# Substitutions in a minibinder against an OmpR/PhoB-type domain

The target was an OmpR/PhoB-type domain-containing protein from *Pleomorphomonas*.

Target sequence: MPQADWPAGSRLRKPTTAPIRLDARLDFLMSCKTEFGLTPAESRLLQCLMQARACTKPHLHAVVAPEAEPKIIDVFVCKIRGKLRKFQVRIDTIWGQGYAMTEESKRLVLARTGGQP

Starting binder sequence: NSLSKKELIELAKELLRQVDEEYVAEDFPEAEDFDVDLFDFEEYPVRELRNLIDAMISILRKVARKKAQ

Computed backbone of the complex, before any changes:
Amino acid sequence: MPQADWPAGSRLRKPTTAPIRLDARLDFLMSCKTEFGLTPAESRLLQCLMQARACTKPHLHAVVAPEAEPKIIDVFVCKIRGKLRKFQVRIDTIWGQGYAMTEESKRLVLARTGGQP
Amino acid sequence: NSLSKKELIELAKELLRQVDEEYVAEDFPEAEDFDVDLFDFEEYPVRELRNLIDAMISILRKVARKKAQ
Repeated sequence: MPQADWPAGSRLRKPTTAPIRLDARLDFLMSCKTEFGLTPAESRLLQCLMQARACTKPHLHAVVAPEAEPKIIDVFVCKIRGKLRKFQVRIDTIWGQGYAMTEESKRLVLARTGGQP
Repeated sequence: NSLSKKELIELAKELLRQVDEEYVAEDFPEAEDFDVDLFDFEEYPVRELRNLIDAMISILRKVARKKAQ
């Protein structure tokens, strides 16, 4: 039985001022599940898009699902787009390259996931 | 005899359902609110919709080859 992510009860630790950067990263992935209904793979993909101006498909494949078919990245993006549509988050296709999010879409994601540095 | 956008959307929905069945890994709970009608494929440009369809067909072909080994 694998030990997965931290449970939702993490707020019981009551940080005093500044949360640890590692805790903020785990909070983001858990928030993707609770706020957007994303799977762990979809959450990792969204996290990658948050951290860069654009992500190539080979990079996304290597980070998100290296043991799956590379084209699965396009399916994951489709699923994220559907789940995030009601929050007006947009993921842009950069033809021949990969995917990107505008700064506006990143702000919308941060507003929903909270606790981002 | 090319497919209309409406026909492409219906094909994409069917392919997405099939990919989801084959790629429901332990990380993707089967009981999640997966409903292909939640995905608004009308917002996809036709070329992107065709590209997604081609990706899903490629995935399903690889799944079929692995099952035939």

All structures and binding effects described here were computed, and none is an experimental measurement.

## Step 1: A55Y

The binder bearing A55Y was predicted to engage the target far less tightly than its parent, the best design so far and here the starting sequence. In the binder's second helix, A55 had rested against target K71. With tyrosine, no reliable bound arrangement emerged, suggesting that a site suited to a methyl group lacked room for a ring. Alanine was kept.

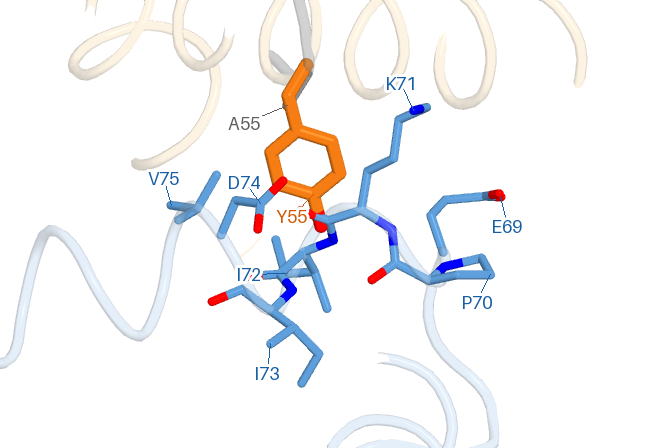
A55Y laid onto the parent's pose, with the old side chain gray, the new one orange and target residues E69 to V75 blue. In every panel, a dashed line is a polar contact in that particular model; the text goes by what most predictions agree on, which may be fewer bonds.

## Step 2: F41I

Once F41I was in the sequence, predicted affinity was higher, and this variant became the parent. In the loop between the binder's helices, F41 had lain against target C78, which isoleucine only grazed. Binder L16 gained contact with target C78, and binder D40 with target R81. Meanwhile, binder L38 lost its backbone hydrogen bond to target R85, and binder F39 left target G82. The benefit may have come from this resettling of neighbours.

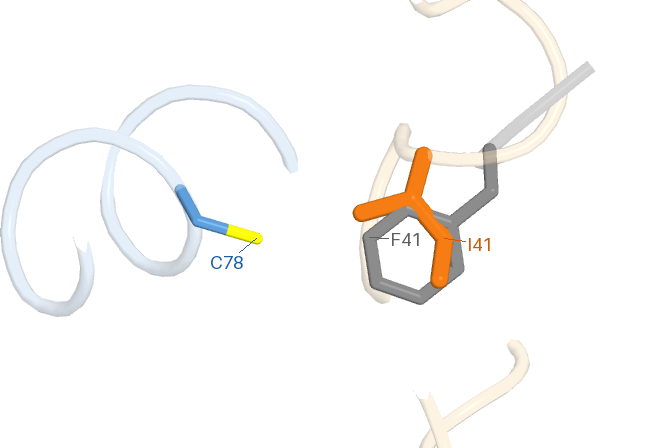
F41I beside target C78.

## Step 3: Y44A

Y44A made the binder stick far less tightly in the prediction and was discarded. The loop tyrosine had covered target C78 and R81 and hydrogen-bonded to the arginine. The alanine variant could not be placed on the target with confidence, so the ring probably helped anchor the loop.

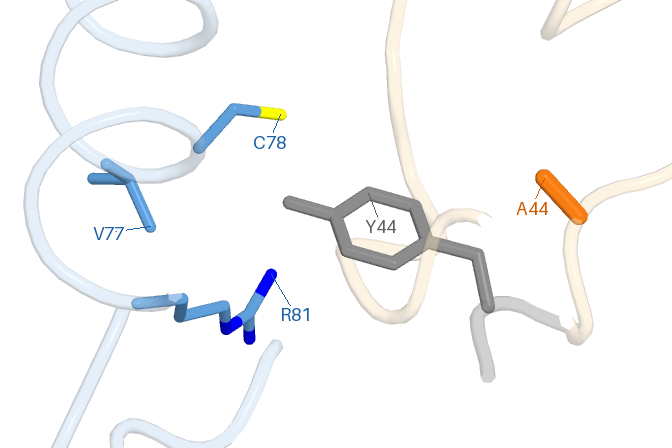
Y44A with target V77, C78 and R81.

## Step 4: F39V

The F39V variant was predicted to gain affinity and became the parent. Phenylalanine at this loop position had pressed against target C78 and K79. Valine merely brushed C78, and binder D40 lost its packing against target R81. Reduced contact does not itself explain a gain, but the smaller side chain may have let the loop sit more easily against the target helix.

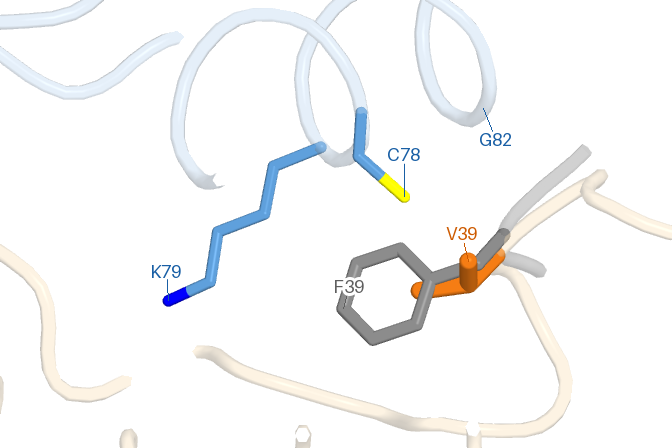
F39V with target C78, K79 and G82.

## Step 5: I41W

With I41W, the binder was predicted to engage the target far more tightly than the parent, and the substitution was carried forward. Tryptophan settled against target C78, which isoleucine had scarcely reached. Along the binder's loop, F34, L38 and V39 gained packing against target K83, G82 and C78, respectively, while binder L16 drew back from C78 and binder N51 from target W95.

The broad indole may have seated the whole loop better. Size alone cannot be the explanation, because isoleucine had earlier outperformed the larger phenylalanine.

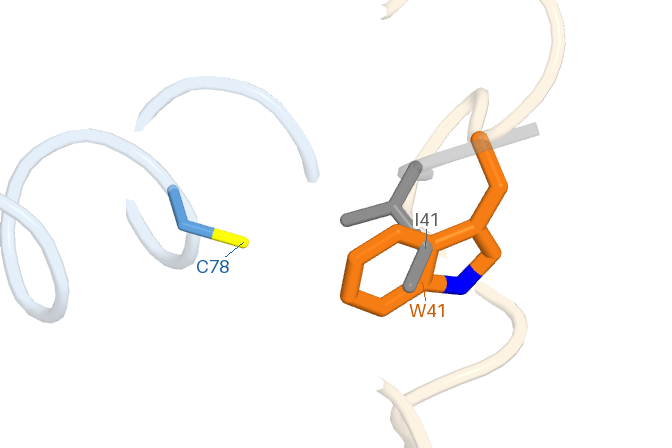
I41W beside target C78.

## Step 6: L16I

With L16I in place, computed affinity was essentially unchanged, and the parent was retained. Leucine in the binder's first helix had only skimmed target V75, C78 and K79, and isoleucine skimmed the last two. Binder M56 gained contact with V75, while binder E43 lost its salt bridge to target R90.

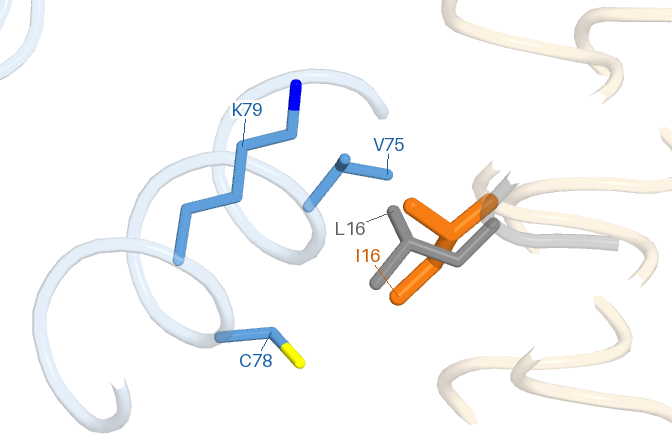
L16I with target V75, C78 and K79.

## Step 7: K62A

K62A left the modelled binder sticking about as before and was not adopted. Alanine at this second-helix position still touched target E69 but could not form the lysine's salt bridge to it. That ion pair apparently added little, as is common where water competes for the charges.

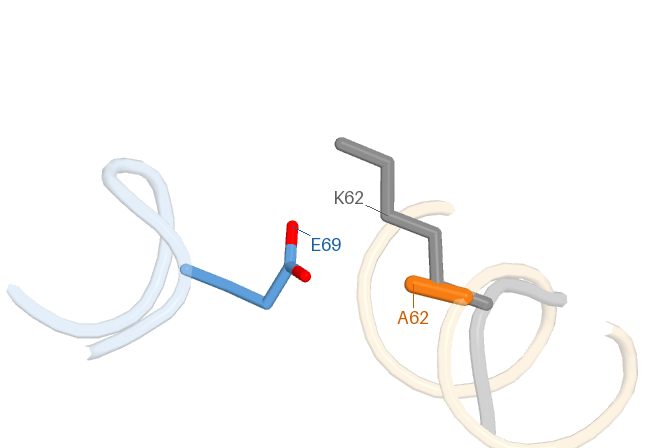
K62A beside target E69.

## Step 8: L52P

The L52P variant was predicted to lose much of its affinity, so leucine stayed. From the second helix, L52 had spanned target D74, V75 and C78, whereas proline made no lasting contact. Binder Y44 also left C78, and binder E48 lost its salt bridge to target R81 and its packing against target T93, although binder M56 reached V75. Proline lacks the amide hydrogen that a helix uses, so it probably distorted the backbone besides removing a hydrophobic anchor.

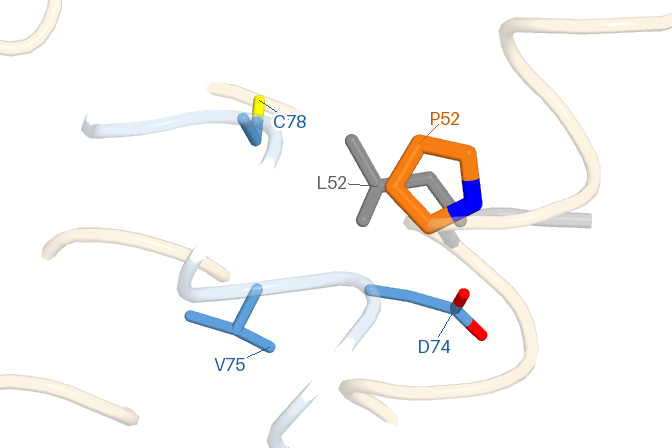
L52P with target D74, V75 and C78.

## Step 9: L16V

The binder bearing L16V was expected to engage the target about as tightly as the parent, which was kept. Of leucine's glancing contacts with target V75, C78 and K79, valine preserved only the last, and binder M56 again met V75. With three aliphatic residues performing alike, position 16 seemed peripheral to this interface.

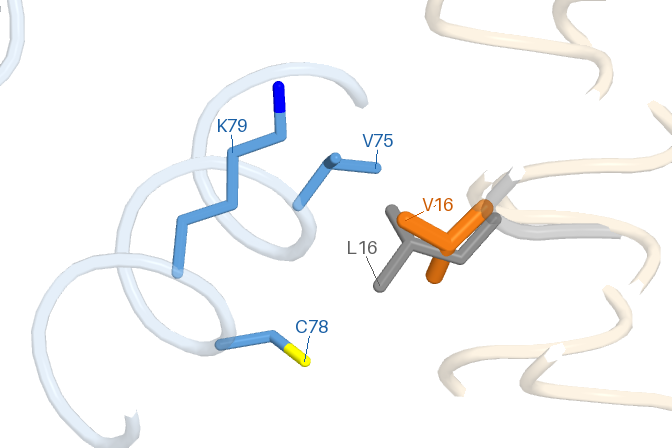
L16V with target V75, C78 and K79.

## Step 10: S58E

Once S58E was introduced, predicted affinity stayed about level, and serine was retained. Both side chains lay against target K71 from the binder's second helix. Glutamate offered a complementary charge but formed no salt bridge, which may be why it brought no advantage.

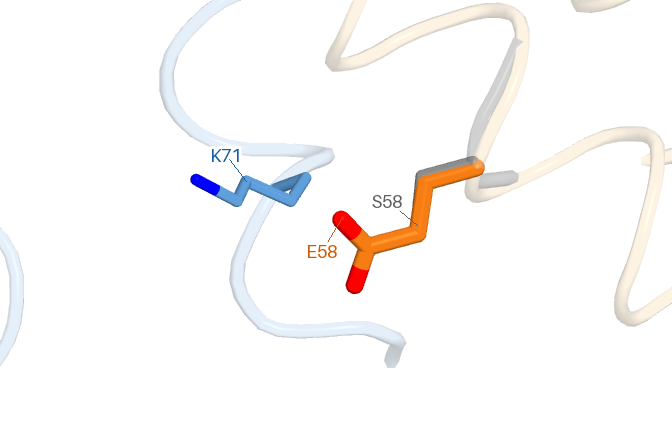
S58E beside target K71.

## Step 11: E48D

Put simply, E48D left predicted binding much as before, and the parent stood. Glutamate in the second helix had formed a salt bridge with target R81, hydrogen-bonded to target T93 and nestled against T93 and W95. The shorter aspartate kept only the interactions with T93, implying that the longer reach was dispensable.

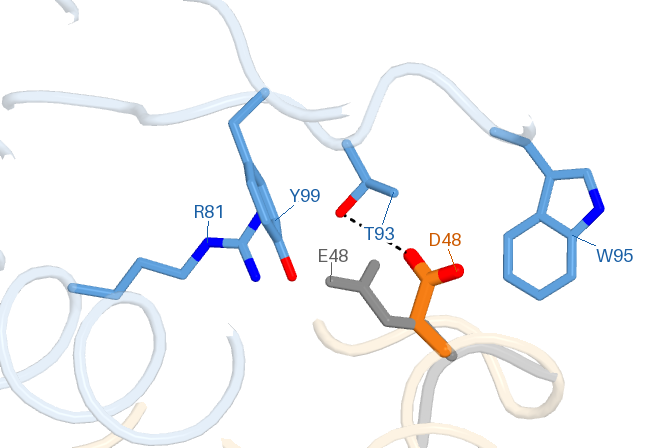
E48D with target R81, T93, W95 and Y99.

## Step 12: V39K

The V39K variant suffered a large loss of computed affinity and was set aside. Lysine kept valine's contact with target C78 and extended to G82. It plausibly paid for bringing a long, positively charged side chain toward a helix already carrying target K79, R81, K83 and R85.

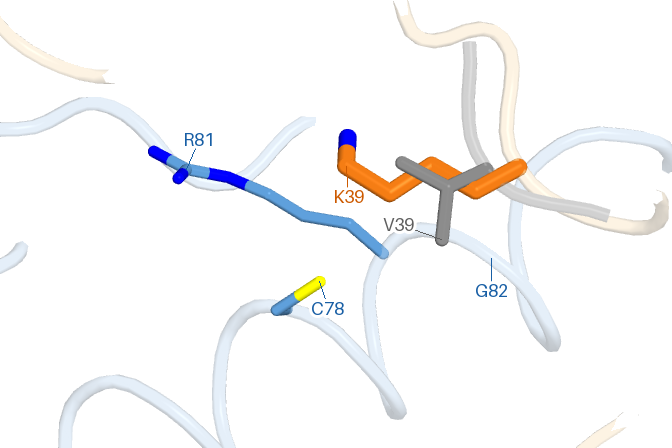
V39K with target C78, R81 and G82.

## Step 13: V39W

The binder bearing V39W was predicted to hold the target far less tightly than the parent, so valine remained. Tryptophan reached beyond target C78 to R81 and G82. Binder L38 lost both its contact with G82 and its backbone hydrogen bond to target R85, and binder F28 left target A68. A new salt bridge from binder E43 to R85 did not compensate, nor did packing of binder N51 and A55 against target W95 and D74, respectively.

Phenylalanine, lysine and tryptophan had each fared worse than valine here, suggesting that bulk at this position disturbed the loop's fit.

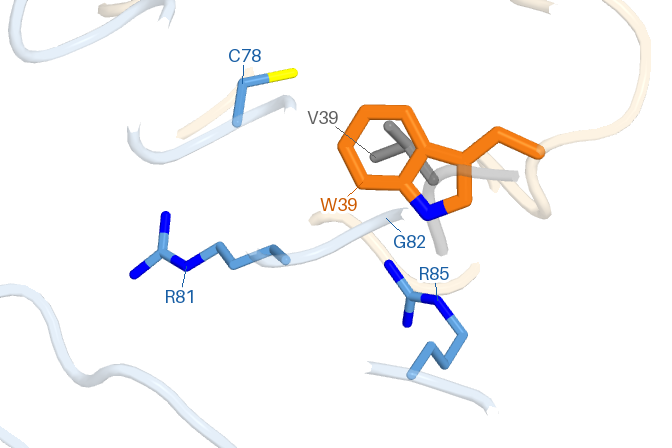
V39W with target C78, R81, G82 and R85.

## Step 14: L38Q

With L38Q in the loop, modelled affinity was practically unchanged, and leucine was kept. Glutamine preserved both the packing against target G82 and the hydrogen bond to target R85. That bond came from the binder's backbone, which probably explains the tolerance for a polar side chain.

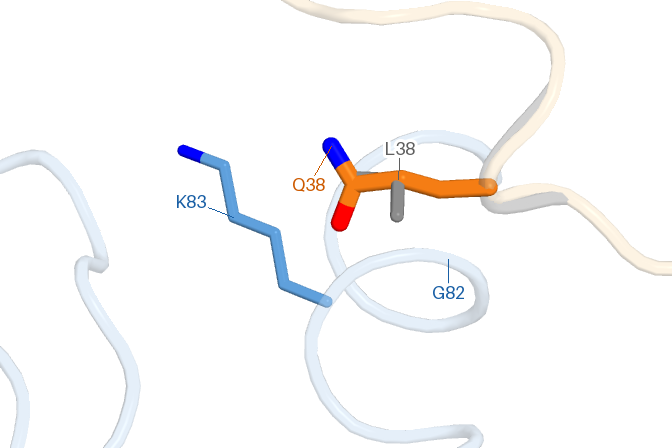
L38Q with target G82 and K83.

## Step 15: R47F

R47F was predicted to leave the binder sticking about as well as before and was not carried forward. Arginine and phenylalanine both leaned on target W95 from the second helix. Each offers a flat group that can lie against an indole, and the charge appeared unnecessary.

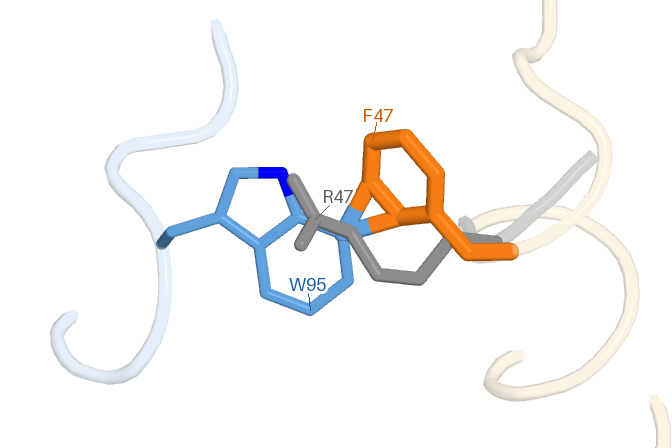
R47F beside target W95.

## Step 16: Y44W

The Y44W variant was expected to keep roughly the parent's affinity and did not replace it. Tryptophan still covered target C78 and R81, but without tyrosine's hydrogen bond to the arginine. Binder N51 gained contact with target W95, while binder E48 lost its packing against target T93. Read alongside Y44A, this suggested that aromatic surface mattered more than the hydroxyl.

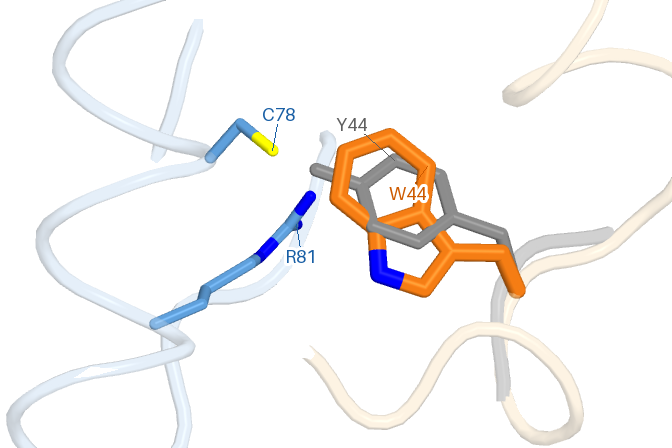
Y44W with target C78 and R81.

## The best design and what the target favors

The best design overall came from step 5. It differed from the start by F39V/F41W and was predicted to bind far more tightly, with a confidently modelled interface.

Final binder sequence: NSLSKKELIELAKELLRQVDEEYVAEDFPEAEDFDVDLVDWEEYPVRELRNLIDAMISILRKVARKKAQ

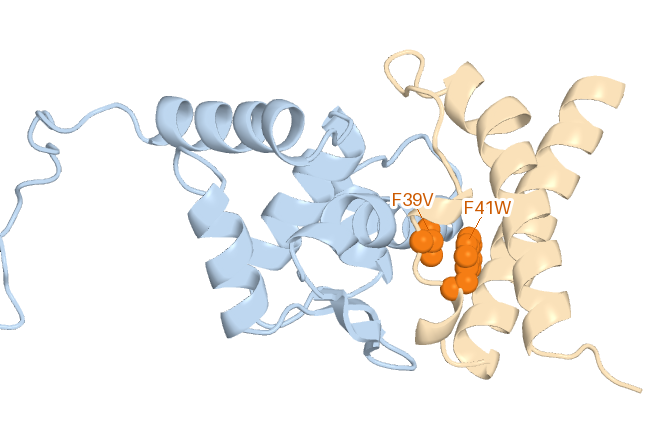
The final complex, with the target pale blue, the binder pale orange and the F39V/F41W side chains as orange spheres.

The predictions favored a hydrophobic cluster around target C78, built from a compact valine at binder position 39, tryptophan at 41, a large aromatic residue at 44 and leucine at 52. Around it, binder D20, D40, E43 and E48 paired with target K79, R85, R90 and R81, respectively, although the first three were never substituted and the last pairing seemed expendable. Binder positions 16, 38, 47, 48, 58 and 62 tolerated the replacements tried without benefiting from them.

The predictions argued against a bulky or positively charged side chain at binder position 39, removal of the ring at 44, proline at 52 and a residue as large as tyrosine in place of the small alanine at 55.